The target is a group-specific protein from Bacillaceae.

Target sequence: MELPNGVTGFYEGNDEPPKMDSKQLKTLCFNYVKTNSGKILEVWEPREGTNFFNIEVNIQDRLFHILLNEHYPLLAFASDVTFAQINFIDEPLLSELFSSSYNVLKAEDLNNPLFVDQINNLNKAEVAQIKYWKPQRIGDVIFNFWD

Starting nanobody, numbered sequentially along the chain: QVQLQESGGGLVMTGGSLRLSCAVSGRGIRYLTLAWFRQAPGKEREFVSGMRWGDGTTYSADSVKDRFTISRDKTKNTVYLQMNSLKPEDTAVYYCAASTRITYLVLREPSDFDYWGQGTQVTVSS

In silico complex, binder last:
Amino acid sequence: MELPNGVTGFYEGNDEPPKMDSKQLKTLCFNYVKTNSGKILEVWEPREGTNFFNIEVNIQDRLFHILLNEHYPLLAFASDVTFAQINFIDEPLLSELFSSSYNVLKAEDLNNPLFVDQINNLNKAEVAQIKYWKPQRIGDVIFNFWD
Amino acid sequence: QVQLQESGGGLVMTGGSLRLSCAVSGRGIRYLTLAWFRQAPGKEREFVSGMRWGDGTTYSADSVKDRFTISRDKTKNTVYLQMNSLKPEDTAVYYCAASTRITYLVLREPSDFDYWGQGTQVTVSS
Repeated sequence: MELPNGVTGFYEGNDEPPKMDSKQLKTLCFNYVKTNSGKILEVWEPREGTNFFNIEVNIQDRLFHILLNEHYPLLAFASDVTFAQINFIDEPLLSELFSSSYNVLKAEDLNNPLFVDQINNLNKAEVAQIKYWKPQRIGDVIFNFWD
Repeated sequence: QVQLQESGGGLVMTGGSLRLSCAVSGRGIRYLTLAWFRQAPGKEREFVSGMRWGDGTTYSADSVKDRFTISRDKTKNTVYLQMNSLKPEDTAVYYCAASTRITYLVLREPSDFDYWGQGTQVTVSS
């Protein structure tokens, strides 16, 4: 998987990447939970030091998170989100629902180690962050807590 | 990593007040849930009061909610427990604890918390 420029939320000068709008994701989540015995528990907007939206849900007695990169339609599921540690999972039914609008990432791919050929498109500011934080997984770059 | 250091414990008479402090250091403080626990001799560690650092949301055990208040000073990265109307049954070692879990859930079990201070003794005499 080759990472797109600006995926980390870091940039040089005035080259800030466009921001995703979470409205469509919230609408899809709301519609799904309404018909599937679920609730949206909390929505966490990207904020200083993170680059992703985080929607915590309870669906059919399962608690998990739906994560969306701030700048690209890269979406993932997680069973647990802690500072600097995301426990990625797969949600096949939700993956099918969201795949028409988002690039739904598999837990296996997100858990893959980061290799040099995957960062070729990243800008100098992003490469500097990677050298500093030394993320171990592709998922830690796409969904980061770098401040 | 997160490091926690308690202070402010001591001996106080029934009906008195104490303020405990927990100095928090490390990275990611804004994402933490902070909590106070206590452990009396021969008893299990019990939840006292908790706070989500980022938004300041607080919650306390029913047994202390009218007497104890958790707060923070963001400029000093410090969490406080103000304890008023102290009773002998409040005698315990008080621990500051931190969880890095980002969740709406109210975290109050010791197993929810990954980082712990060394504790500070509070003794309430009659």

All structures and binding effects described here come from computational prediction, not from measurement.

## Variant 1: position 104

What does Y104->W do in the binder's CDR3? Predicted affinity falls sharply relative to the starting design, which remains the template, the best design so far.

Y104 rests against target L41 and E42, and its backbone hydrogen-bonds to target E56. With tryptophan, the binder cannot be placed reliably on the target. The larger ring may be awkward in this setting, but there are no dependable new contacts to confirm that.

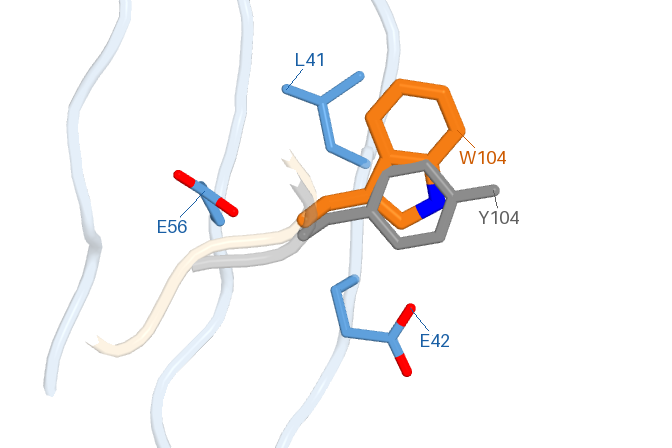
Y104->W near target L41, E42 and E56, with the old side chain in gray, the new one in orange and target residues in blue. Only one of the repeated predictions is pictured each time, with dashes for its possible hydrogen bonds; the text counts only contacts that most of the models share.

## Variant 2: positions 28 and 54

How does the binder respond to G28->L in CDR1 with G54->K in CDR2? It becomes a better predicted binder, and both substitutions enter the template.

G28 only grazes target F83, whereas leucine lies against target G49, F83 and F145, a nonpolar patch suited to a hydrocarbon side chain. G54 has no lasting contact. Lysine there forms a salt bridge with target E42, hydrogen-bonds to the V43 backbone and leans on W44. Binder Y31 and L32 also gain contacts, while binder R27 leaves target F83. Either substitution, or both, could account for the gain.

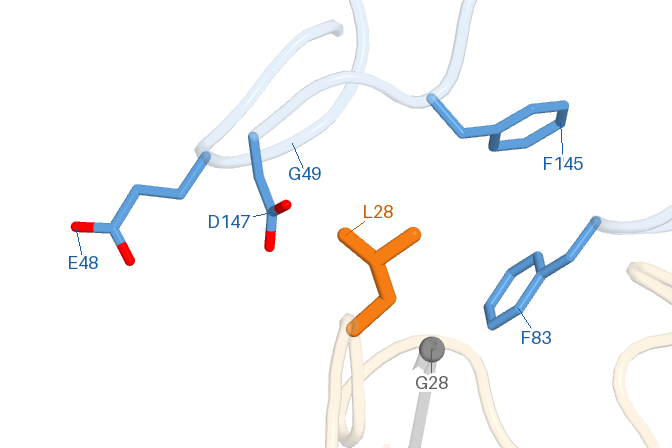
G28->L with target E48, G49, F83, F145 and D147.

## Variant 3: positions 99 and 102

What follows from S99->A and I102->F, both in CDR3? Predicted binding is essentially unchanged, and the template stays.

Neither serine nor alanine at 99 engages the target steadily. F102 keeps the isoleucine's partners, target W44, V81, F83 and F145, along with the backbone hydrogen bond to V81. This largely aromatic pocket seems to accept a ring without rewarding it. Elsewhere, binder Q1 reaches target W133 and F145, while binder L105 loses target L63.

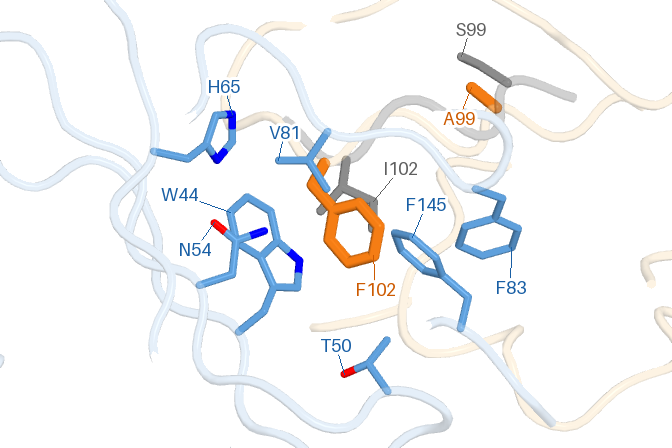
I102->F and S99->A with target W44, T50, N54, H65, V81, F83 and F145.

## Variant 4: positions 54 and 101

What is the effect of K54->I together with R101->M in CDR3? The variant is far inferior by the score, so neither is kept.

In the template, binder K54 pairs with target E42, while binder R101 pairs with target D80 and lies against T82. Uncharged replacements can make neither salt bridge, and the prediction yields no trustworthy bound arrangement. Losing positive charge opposite acidic residues is a plausible cause, though the two effects cannot be separated.

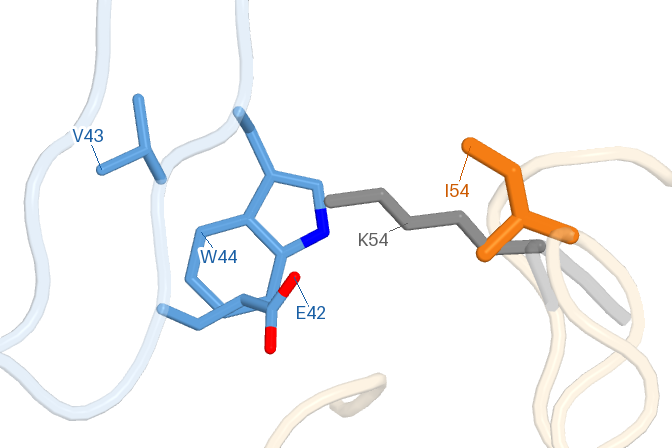
K54->I, overlaid on the template's pose, with target E42, V43 and W44.

## Variant 5: position 100

How does T100->M in CDR3 fare? Predicted binding is reduced, and threonine stays.

Both side chains touch target F83, but the hydrogen bond between the backbones of binder 100 and target F83 disappears with methionine. Threonine branches close to the main chain and favors an extended shape, so it may help position this stretch of the loop.

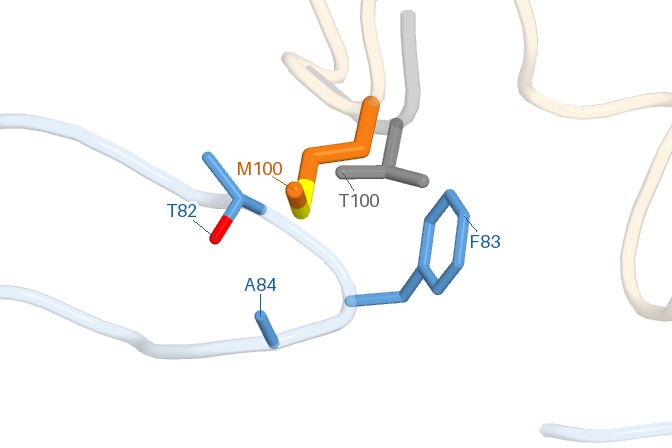
T100->M with target T82, F83 and A84.

## Variant 6: positions 28 and 102

What happens when L28->G is combined with I102->L? The result is a poorer predicted binder, and the template holds.

Glycine gives up the leucine's hold on target G49 and F145 and only brushes F83. L102 keeps target W44, V81 and the backbone bond, but loses F83 and F145. Binder L32 also leaves F83, and binder Y31 loses its hydrogen bond to target T50. Thinner coverage of the two phenylalanines probably matters, but this variant cannot apportion the loss.

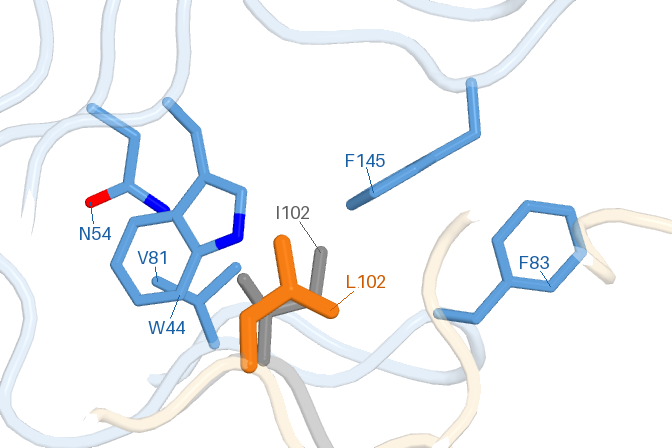
I102->L with target W44, N54, V81, F83 and F145.

## Variant 7: position 31

What comes of Y31->W in CDR1? Predicted affinity falls, so tyrosine is retained.

Y31 sits against target W44, T50 and F83 and hydrogen-bonds to T50. Tryptophan instead lies along target E48, G49 and T50, without that bond or either aromatic partner. Other binder residues adjust: K54 trades target E42 for E48, R30 pairs with target D147, and L28 and L32 each lose contact with part of the nonpolar patch. Tyrosine's smaller ring and hydroxyl appear to suit this partly polar, partly aromatic site.

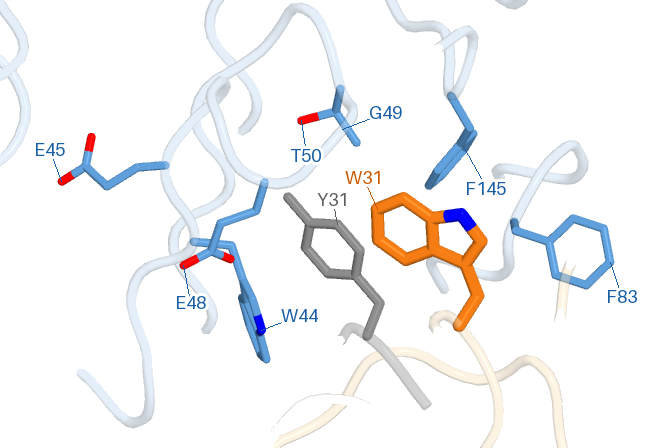
Y31->W with target W44, E45, E48, G49, T50, F83 and F145.

## Variant 8: positions 27 and 103

How do R27->L in CDR1 and T103->Y in CDR3 affect the design? Predicted binding is greatly reduced, and both are dropped.

In the template, binder R27 forms a salt bridge with target D147, and binder T103 hydrogen-bonds to target E56. The variant has no dependable docked structure. Leucine removes a charge and tyrosine adds bulk where a small polar group sat, so either could be responsible.

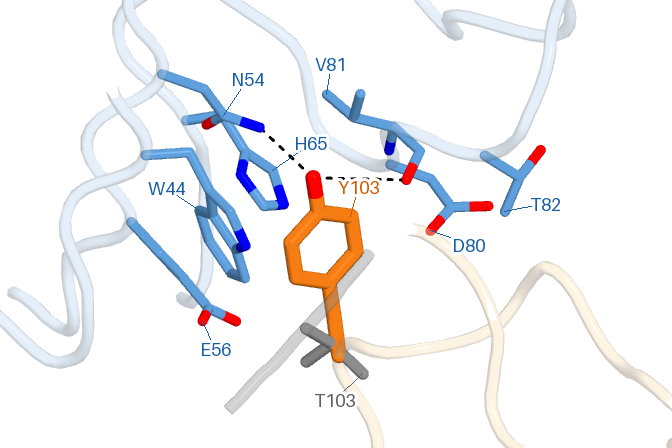
T103->Y with target W44, N54, E56, H65, D80, V81 and T82.

## Variant 9: position 54

What does K54->W do on its own? The variant is inferior by the score, and lysine remains.

Tryptophan still touches target W44, but the salt bridge to E42 and the hydrogen bond to the V43 backbone are gone. Binder R101 also slips off target T82. Nonpolar contact alone seems a poor substitute for lysine, which offers both a hydrocarbon stem and a charged tip.

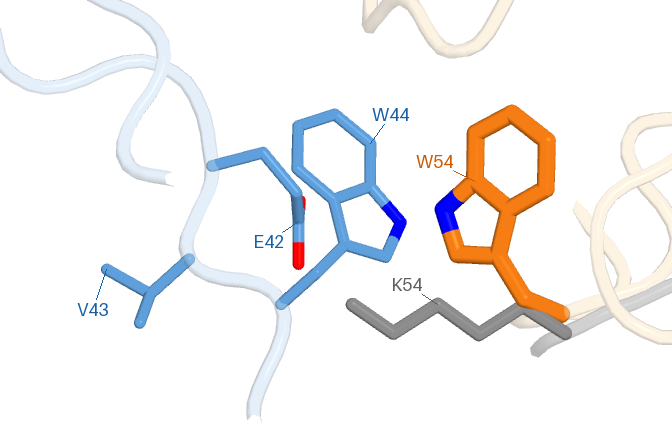
K54->W with target E42, V43 and W44.

## Variant 10: positions 27 and 104

Where do R27->K and Y104->F take the design? Predicted affinity rises, and this variant becomes the template.

K27 keeps the positive charge, but its salt bridge is to target E48 rather than D147, and it touches both. F104 preserves the tyrosine's contact with target L41 and its backbone bond to E56, so the hydroxyl looks dispensable. Binder Q1 also settles against target W133 and hydrogen-bonds to the F145 backbone. The visible changes cluster around position 27, but neither substitution can claim the credit alone.

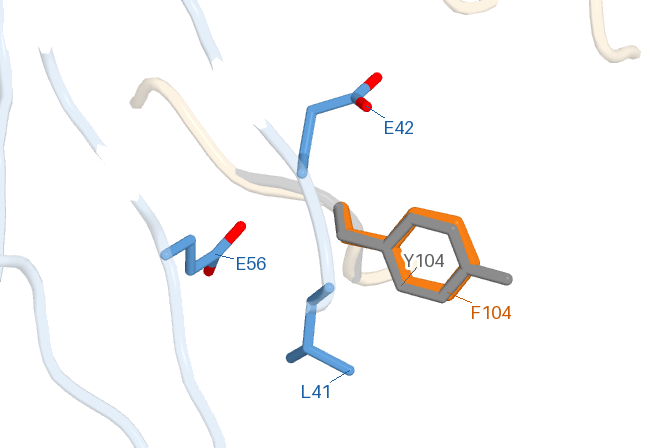
Y104->F with target L41, E42 and E56.

## Variant 11: position 102

What does I102->L do by itself? Predicted binding stays about level, and the template keeps isoleucine.

This time leucine retains target W44, V81, F83 and F145, plus the backbone bond to V81, while a few contacts shift elsewhere. That suggests L28->G drove the loss in variant 6, although the template has changed since then.

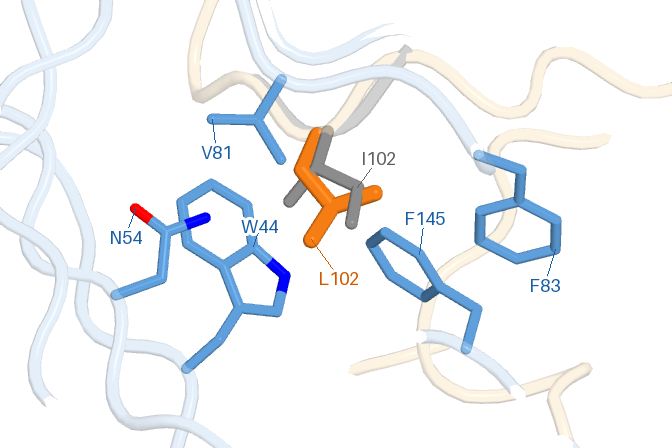
I102->L with target W44, N54, V81, F83 and F145.

## Variant 12: positions 32 and 100

What results from L32->F in CDR1 with T100->S? This is a much poorer predicted binder, and neither substitution is carried forward.

Both new side chains still touch target F83, but S100, like M100 earlier, lacks the backbone-to-backbone bond to it. Binder Q1, K27 and L28 also lose contacts, while binder K54 gains one with target W44. The fit around F83 may be sensitive to side-chain shape, though the contacts do not fully explain so large a drop.

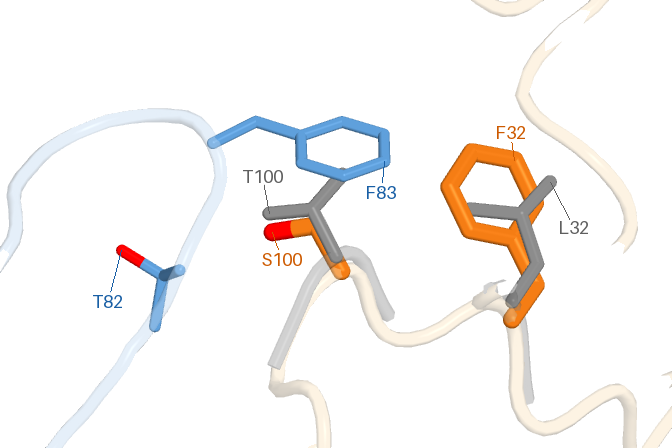
T100->S and L32->F with target T82 and F83.

## Variant 13: positions 101 and 104

How does the pair R101->K and F104->M compare with the template? The two designs are about equal by the score, so the template stands.

K101 maintains the salt bridge with target D80 and the contact with T82, suggesting that either basic residue can serve. Flexible M104 keeps target L41 and the backbone bond to E56, and also reaches E42 and W44. Meanwhile, binder K54 loses its salt bridge with target E42, so gains and losses may cancel.

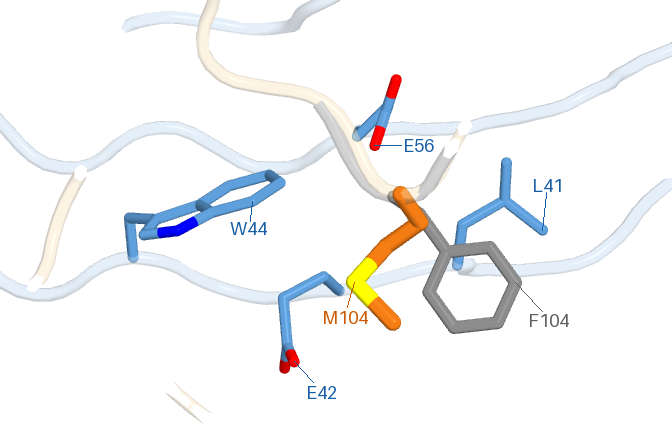
F104->M with target L41, E42, W44 and E56.

## Variant 14: positions 30 and 104

What happens with R30->S in CDR1 and F104->W? Predicted affinity falls, and the template is unchanged.

Binder R30 lies against target R47, despite their like charges, and hydrogen-bonds to the E48 backbone. Serine removes the repulsion but also nearly all the contact. Binder Q1 and K27 lose contacts too. W104 keeps target L41 and the backbone bond to E56, so tryptophan can fit here, and the collapse in variant 1 is hard to blame on size alone. Either substitution may contribute to the decline.

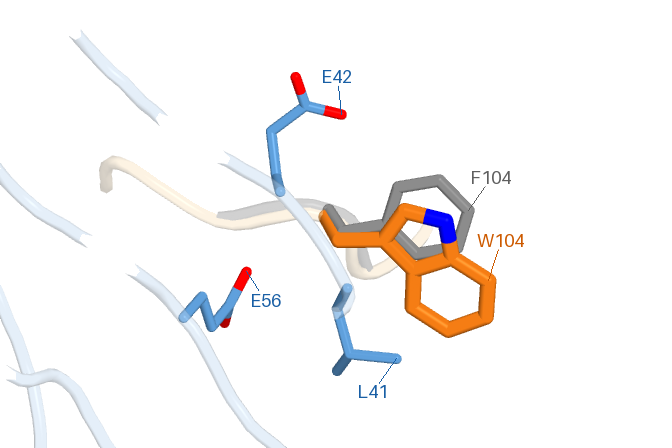
F104->W with target L41, E42 and E56.

## Variant 15: position 30

What does R30->H bring? Predicted binding is improved, and histidine joins the template.

Histidine, mostly neutral at physiological pH, stays against target R47 without placing a positive charge beside it. The hydrogen bond to the E48 backbone is lost, but binder Y31 gains one to the R47 backbone, and binder K54 touches target W44. The benefit probably comes from easing repulsion while keeping the contact that serine gives up.

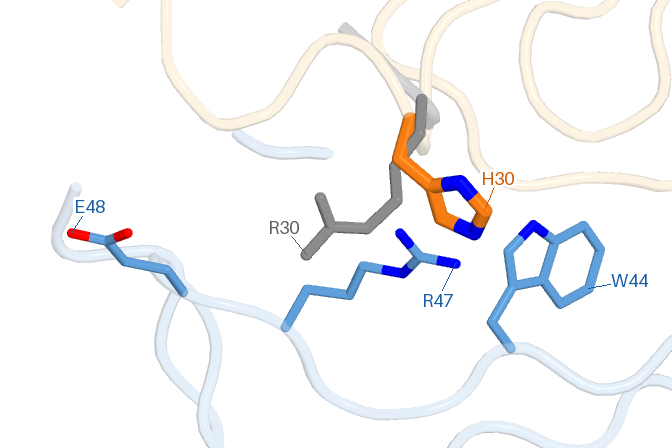
R30->H with target W44, R47 and E48.

## The best design

Variant 15 is the best overall, carrying R27->K, G28->L, R30->H, G54->K and Y104->F. It is a far better predicted binder than the starting nanobody, and its interface is modelled with confidence.

Final sequence: QVQLQESGGGLVMTGGSLRLSCAVSGKLIHYLTLAWFRQAPGKEREFVSGMRWKDGTTYSADSVKDRFTISRDKTKNTVYLQMNSLKPEDTAVYYCAASTRITFLVLREPSDFDYWGQGTQVTVSS

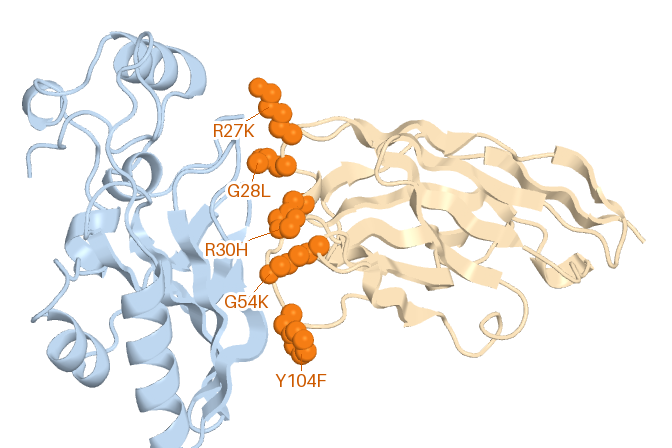
The whole final complex, with the target in pale blue, the binder in pale orange and side chains that differ from the start as orange spheres.

## What the target wants

The predictions favor nonpolar coverage of target W44, F83 and F145, supplied by binder L28, Y31, L32 and I102. Position 102 also tolerates leucine or phenylalanine, each keeping the backbone bond to target V81. Tyrosine is preferred at 31, where it adds hydrogen bonds. Threonine is preferred at 100, although its backbone bond to F83 is absent from the final model.

Around this core, the predictions favor positive binder residues facing acidic target ones: K27 by E48 and D147, R52 and K54 by E42, and arginine or lysine at 101 by D80. Opposite target R47, histidine at 30 does better than arginine. Binder T103 and the backbone of 104 bond to target E56, with phenylalanine or methionine at 104 covering L41.

The predictions argue against tryptophan at binder positions 31, 54 and 104, and against methionine at 100. With less certainty, since these come from paired substitutions, they also discourage glycine at 28, serine at 30 or 100, bulkier residues at 32 or 103, and loss of charge at 27 or 101.